# Designing a minibinder for an SDR family oxidoreductase

The target is an SDR family oxidoreductase from Corynebacterium hindlerae.

Target sequence: MLRGESSFGISHSGSSKGVTVNALRPGPTDTPGNHAVNPDPAVREQIAARIPMGRYGQPEDVANVVSFLASAAARWVTGQVLSVSGGL

Starting binder: PLDEELVIPRPDREPIEDPPEEAREHLRDFLRYVRAKLRREGRDDRIDLIELVPIAAEGGVFIYRVRIRPRPPR

All structures and binding effects described here are computer predictions, not measurements.

## 1. K37F and R43L

Binder Lys37 hydrogen-bonds to target Asn64 and lies against Asn64 and Ser67, while binder Arg43 hydrogen-bonds to Ser67. What happens when both become hydrophobic?

Result: The mutant ranks lower than the starting design, which remains the running best. Phe37 touches only target Ser67, and Leu43 has no lasting contact. Neither side chain can form hydrogen bonds, which probably makes them a poor match for this polar patch.

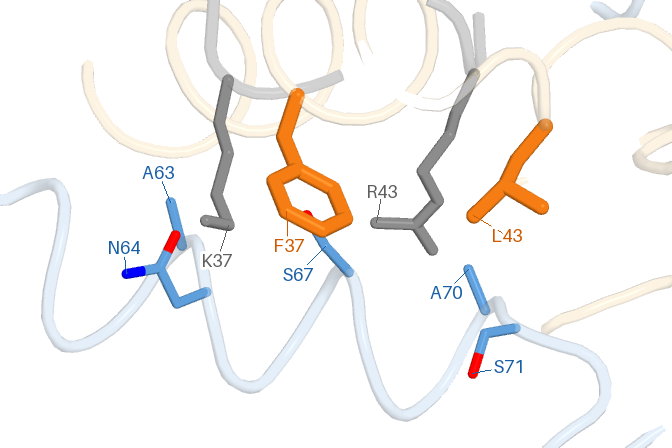
K37F and R43L near target Asn64 and Ser67, with old side chains in gray, new ones in orange and target residues in blue. Throughout, dashed lines are the polar contacts of just the one model drawn; the description keeps to bonds found in a majority of the models.

## 2. H26Q and R35K

In the binder's second helix, His26 touches target Gly33 and hydrogen-bonds to the Asn34 backbone, and Arg35 contacts target Leu2. How do glutamine and lysine compare?

Result: The pair is predicted to strengthen binding, and both mutations enter the running best. Gln26 only grazes target Pro26, Lys35 has no stable partner, and binder Glu25 leaves target Gly33. These losses do not explain the gain.

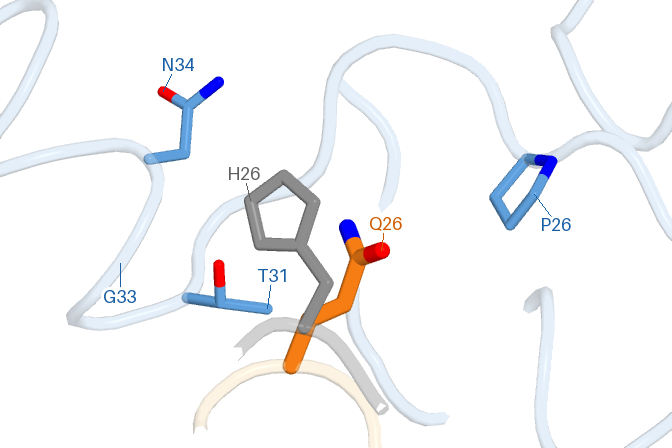
H26Q with target Pro26, Gly33 and Asn34.

## 3. R65F and I68L

In the binder's second strand, Arg65 rests on target Val21. Binder Ile68 pairs its backbone with target Thr20 and contacts Leu69 and Ala70. What follows from phenylalanine and leucine here?

Result: The mutant ranks far lower and is set aside. Its placement is too uncertain to assign contacts. Leucine lacks the β-branching that suits isoleucine to strands, which might unsettle the pairing, but losing Arg65 could matter as much.

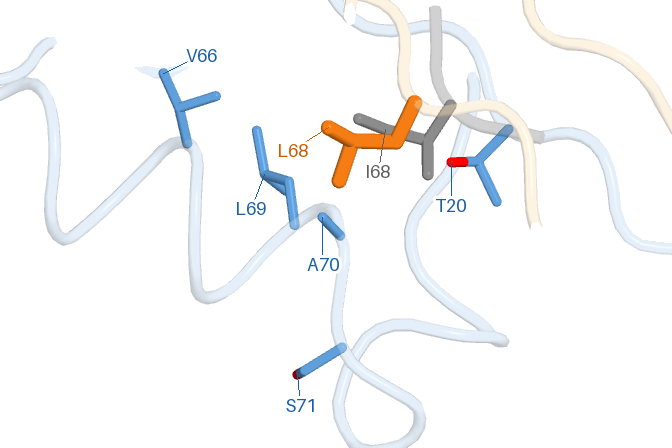
I68L overlaid on the earlier design's pose, near target Thr20, Leu69 and Ala70.

## 4. P11R and E51F

Binder Pro11, in a loop, nestles against target Val21, Asn22, Ala23 and Gly79. Binder Glu51, in the first strand, skims target Ser6, Gly9 and Ser11. How do arginine and phenylalanine fare?

Result: Affinity is expected to fall sharply, so neither is kept. The binder shifts, neither new residue holds a contact, and binder Leu52 leaves target Val66. A long, charged arginine probably cannot reproduce proline's compact fit, although E51F may contribute.

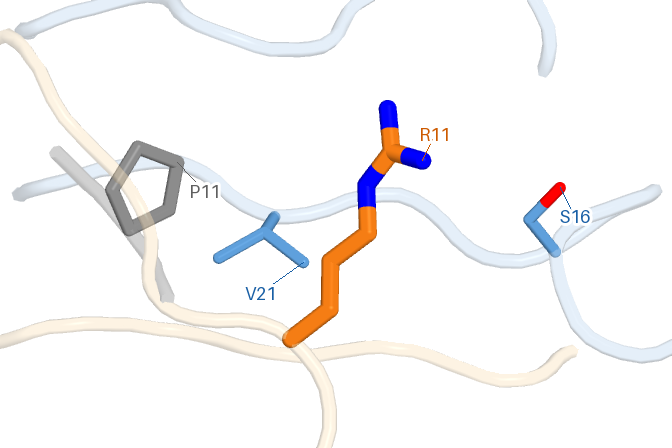
P11R near target Ser16 and Val21, with the old binder overlaid on the new pose.

## 5. D29A and Y33A

On the binder's second helix, Asp29 lightly touches target Thr31 and Pro32, and Tyr33 lies against target Pro59 and Glu60. What does trimming both to alanine do?

Result: The mutant ranks higher and becomes the running best. In a shifted pose, Ala29 meets target Thr31 and Pro59, and Ala33 also contacts Pro59. Binder Glu25, Phe30 and Lys37 gain contacts, while Pro11 and Ile50 each lose one. Smaller, uncharged side chains may let the helix settle closer, and alanine also favors helical structure.

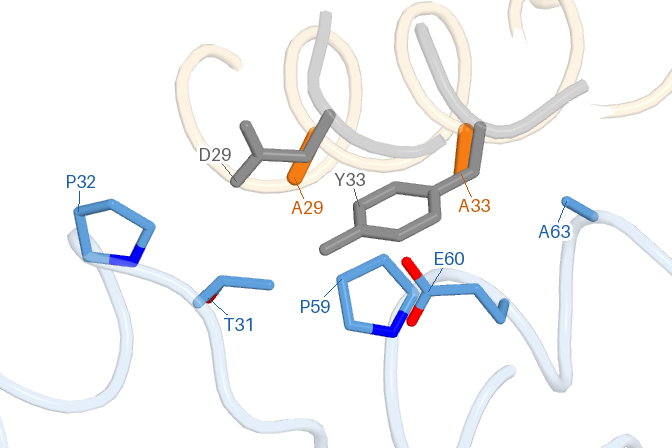
D29A and Y33A with target Thr31, Pro32, Pro59 and Glu60.

## 6. L27S and A33T

In the same helix, binder Leu27 has no regular partner on the target, and Ala33 touches target Pro59. What is the effect of giving both positions a hydroxyl group?

Result: The ranking is about level, and the running best stands. Ser27 makes no steady contact, while Thr33 meets target Glu60 and Ala63 in a shifted pose. Binder Ala29 loses target Pro59 and binder Lys37 loses target Asn64, but binder Pro11 regains target Ala23. Position 33 seems to accept either small residue.

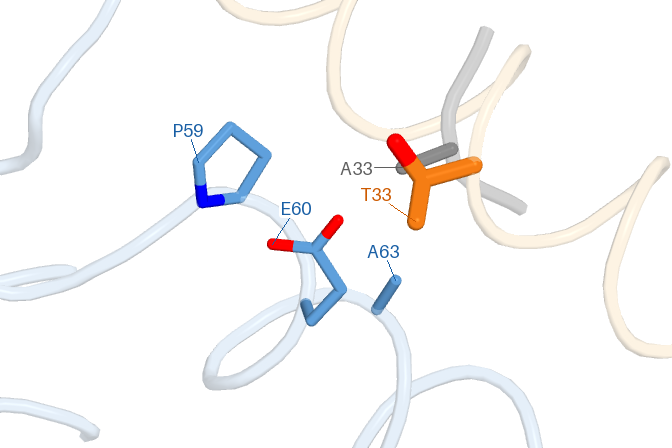
A33T with target Pro59, Glu60 and Ala63.

## 7. F30E and R65S

Binder Phe30 sits among target Pro26, Thr29, Pro59 and Val62, and binder Arg65 lies on target Val21. How does the interface respond to glutamate and serine?

Result: The mutations are predicted to weaken binding greatly and are dropped. The pose moves. Glu30 keeps the same neighbors and hydrogen-bonds to target Thr29, while Ser65 merely brushes target Asn22 and Ala23. One hydrogen bond is unlikely to repay placing a charge among nonpolar residues. However, both mutants lacking Arg65 rank far lower, so its packing may also count.

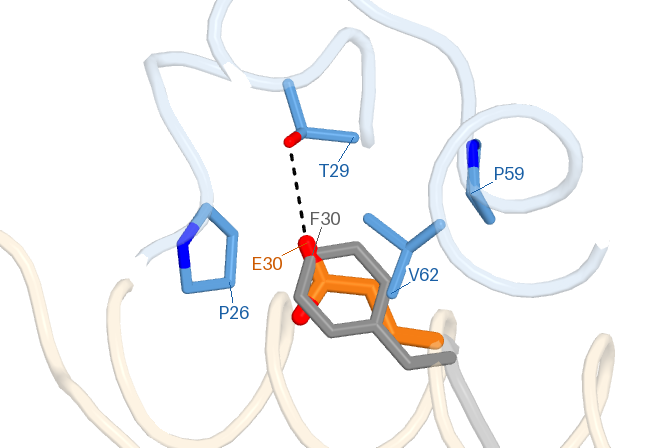
F30E among target Pro26, Thr29, Pro59 and Val62.

## 8. V53A and I68V

Binder Val53, in the first strand, has no persistent target contact. Binder Ile68 pairs with the backbone of target Thr20 and touches Leu69 and Ala70. What comes of shortening both?

Result: The change is expected to enhance affinity, and both mutations join the running best. Ala53 also lacks a target partner. Val68 keeps target Thr20 and Ala70 but releases Leu69. As the binder repositions, its Val66 reaches target Leu69, its Ile50 meets target Ala70, and its Arg46 hydrogen-bonds to the Ala70 backbone, though a few other contacts lapse. Valine may preserve the strand's β-branching while making room for neighbors, but its effect cannot be separated from that of V53A.

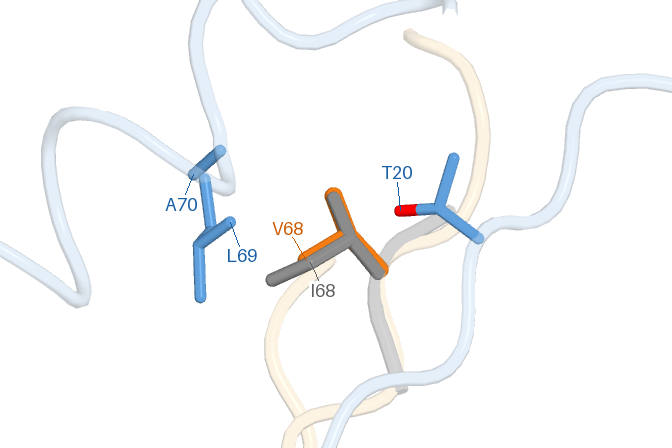
I68V with target Thr20, Leu69 and Ala70.

## 9. I8L and P70N

In two binder loops, Ile8 contacts target Val81, and Pro70 rests on target Gly18 and Val19. Where do leucine and asparagine leave the design?

Result: It ranks lower, and the running best is unchanged. Leu8 still touches target Val81, while Asn70 trades proline's packing for a backbone hydrogen bond to target Gly18. The pose shifts, and binder Arg46 loses its bond to target Ala70. Proline's rigidity may help hold the end of the strand in place.

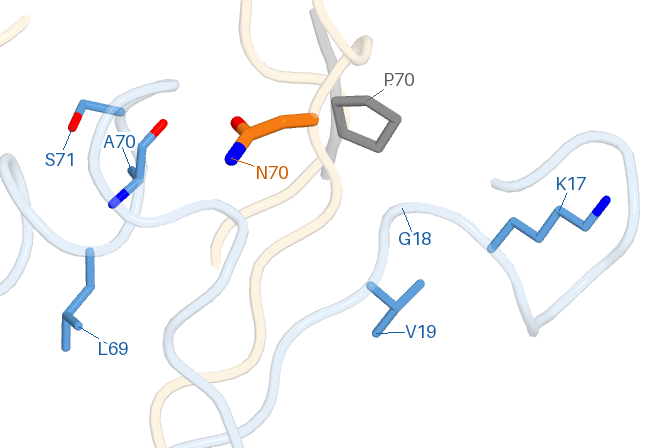
P70N near target Gly18 and Val19.

## 10. Y64F and P70T

Binder Tyr64 pairs its backbone with target Leu24 and lies against Pro26. Binder Pro70 touches target Gly18 and Val19. What if they become phenylalanine and threonine?

Result: Predicted binding weakens, and the mutant is discarded. Phe64 keeps both of tyrosine's contacts. Thr70 behaves like Asn70, forming a backbone bond to target Gly18 as the pose shifts and binder Arg46 lets go. The repeated pattern points toward the loss of proline.

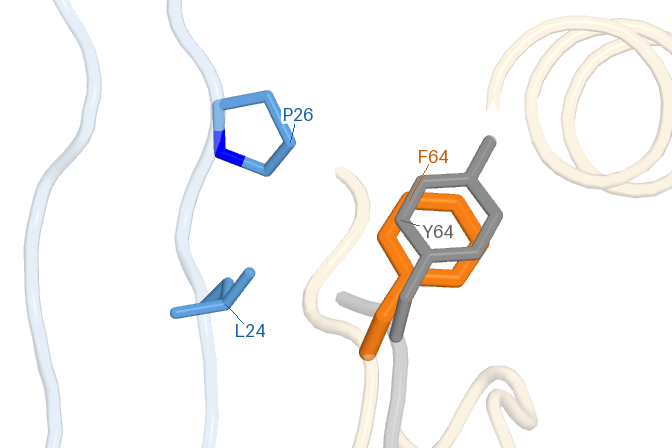
Y64F with target Leu24 and Pro26.

## 11. D12T and L38V

Binder Asp12, in a loop, grazes target Val21, and binder Leu38, in the second helix, grazes target Ser67. How do threonine and valine perform?

Result: This pair is expected to reduce affinity and is not retained. Neither new residue holds a contact. With the pose altered, binder Arg46 loses target Ala70 and binder Pro70 loses target Val19. The cost may be indirect, since valine suits a helix less well than leucine.

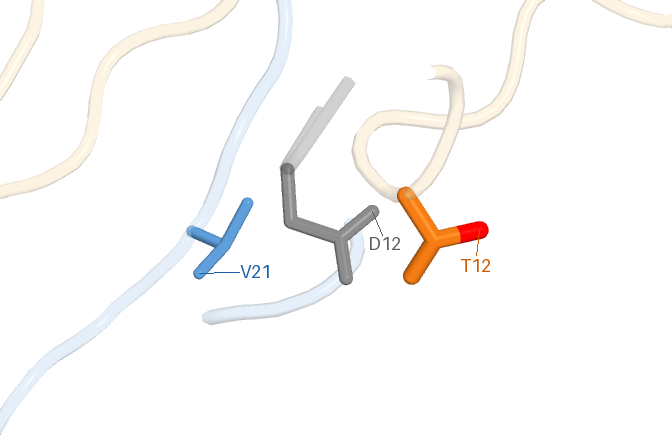
D12T beside target Val21.

## 12. A57M and Y64F

Binder Ala57, in the first strand, has no steady target contact, while binder Tyr64 engages target Leu24 and Pro26. What happens when Y64F is paired with methionine at 57?

Result: Predicted binding is essentially unchanged, so the running best stays. Met57 finds no partner and Phe64 preserves tyrosine's contacts, though binder Phe30 loses target Thr29. The tyrosine hydroxyl appears dispensable, which further implicates P70T in mutant 10.

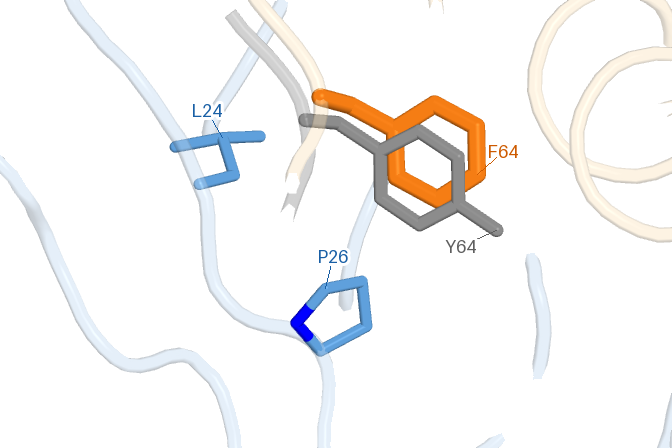
Y64F against target Leu24 and Pro26.

## 13. R10A and E41D

Binder Arg10, in a loop, makes no lasting target contact, and binder Glu41, in the second helix, just reaches target Ser67. Does shortening them matter?

Result: The mutant ranks about the same and is not adopted. Ala10 has no partner, and Asp41 still skims target Ser67. Binder Lys37 loses its hydrogen bond to target Asn64, as in mutant 6, so that bond alone seems not to be decisive.

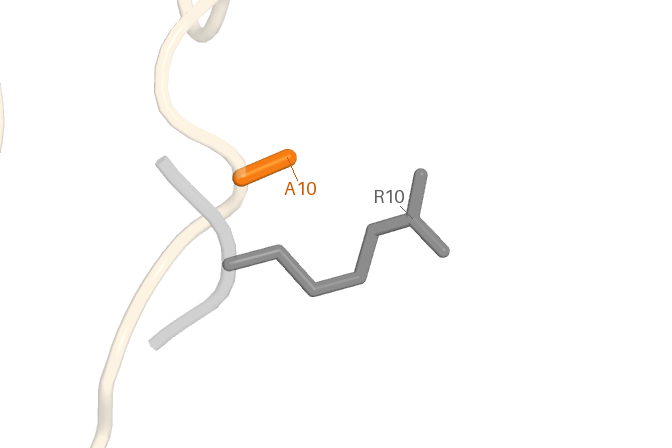
R10A, with no target residue near enough to be shown.

## 14. E4D and P11M

Glu4, in the binder's first helix, has no stable target contact. Binder Pro11 now touches target Val21, Asn22, Ala23, Gly79 and Val81. What do aspartate and methionine bring?

Result: They are predicted to weaken binding markedly, and neither is carried forward. Asp4 has no partner. Met11 keeps target Val21, Asn22 and Ala23 but loses Gly79 and Val81, and binder Arg46 and Pro70 also lose contacts. Together with P11R, this suggests that the site favors proline's shape over a flexible chain, whether charged or nonpolar.

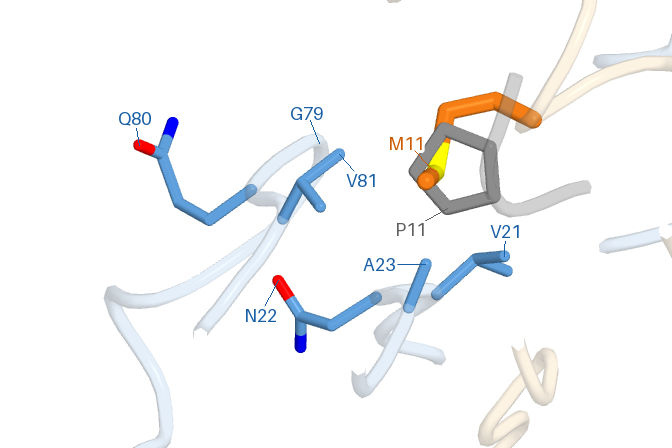
P11M with target Val21, Asn22, Ala23, Gly79 and Val81.

## 15. I8W and V66Y

Binder Ile8 lies on target Val81. Binder Val66, in the second strand, pairs with the backbone of target Asn22 and contacts Leu24 and Leu69. What is the effect of aromatic rings at both positions?

Result: The mutant falls far below the running best and is set aside. Trp8 and Tyr66 keep the old contacts, and Tyr66 adds packing against target Asn22. However, the pose shifts, binder Pro11 loses Asn22, and binder Arg46 and Ile50 lose target Ala70. The added bulk probably displaces neighboring parts of the interface.

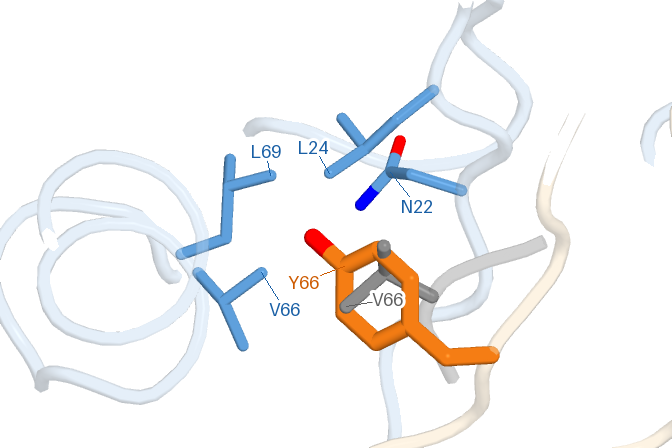
V66Y with target Asn22, Leu24 and Leu69.

## 16. E4K and E25K

Binder Glu4 has no regular target partner, and Glu25, in the binder's second helix, touches target Pro32. What does reversing both charges do?

Result: Expected affinity drops steeply, leaving the running best in place. Lys4 makes no steady contact, and Lys25 touches target Pro32 and Gly33. Elsewhere, binder Arg46 and Ile50 lose target Ala70, and binder Arg67 loses target Val19. The local contacts offer no explanation, though the new charges may disturb the binder's own fold.

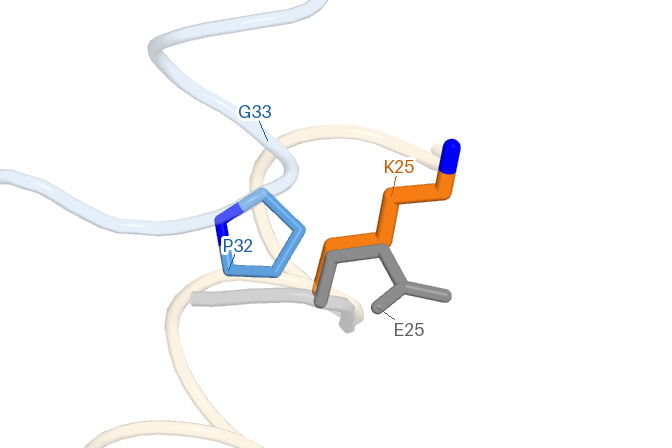
E25K beside target Pro32 and Gly33.

## 17. E4D and K37E

Binder Glu4 lacks a steady contact, while binder Lys37 hydrogen-bonds to target Asn64 and lies along Asn64 and Ser67. How does the design fare with aspartate at 4 and glutamate at 37?

Result: It ranks lower, and both mutations are dropped. Asp4 has no partner, and Glu37 only brushes target Asn64 and Ser67, although binder Glu41 gains a hydrogen bond to Ser67. Lysine's long, positively charged side chain may suit this patch better. Still, every mutant altering Glu4 ranks lower, so E4D could share the cost.

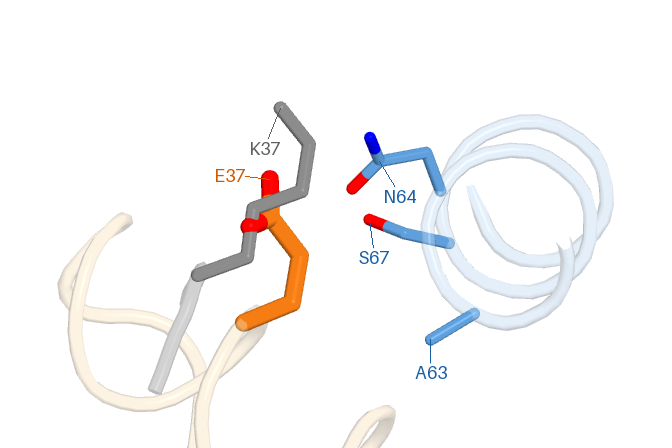
K37E near target Ala63, Asn64 and Ser67.

## What this target wants from a binder

The best design overall is mutant 8, which carries H26Q, D29A, Y33A, R35K, V53A and I68V. It ranks far above the start, and its interface is predicted with confidence.

Final binder: PLDEELVIPRPDREPIEDPPEEAREQLRAFLRAVKAKLRREGRDDRIDLIELAPIAAEGGVFIYRVRVRPRPPR

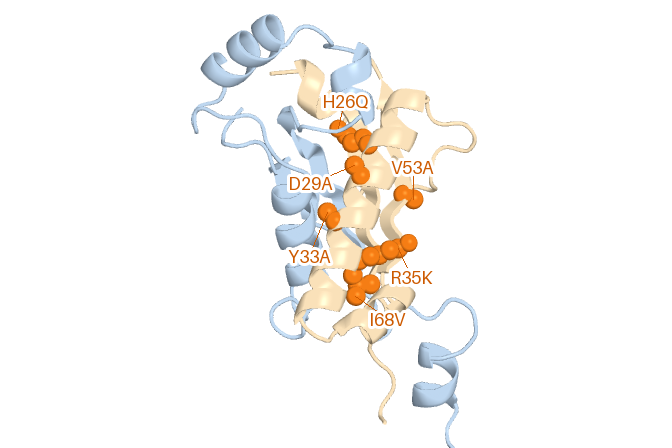
The final complex, with the target in pale blue, the binder in pale orange and side chains that differ from the start as orange spheres.

Because mutations are tested in pairs, preferences at single positions are inferences. The predictions favor a binder strand whose residues 64, 66 and 68 pair with the backbone of target Leu24, Asn22 and Thr20. They support tyrosine or phenylalanine at 64, compact valines at 66 and 68, and retaining Arg65 against target Val21. In the loops, they favor prolines at 11 and 70, with Ile8 on target Val81.

Along the binder's second helix, the predictions favor Phe30 in the largely nonpolar site around target Pro26, Pro59 and Val62, small uncharged residues at 29 and 33, and Lys37 beside target Asn64 and Ser67. Binder Arg46 and Ile50 hold target Ala70, and the Arg46 bond disappears in many lower-ranking mutants.

The predictions argue against replacing either interface proline, putting a charge at 30, adding bulk at 8 and 66 together, or reversing the charges at 4 and 25 together.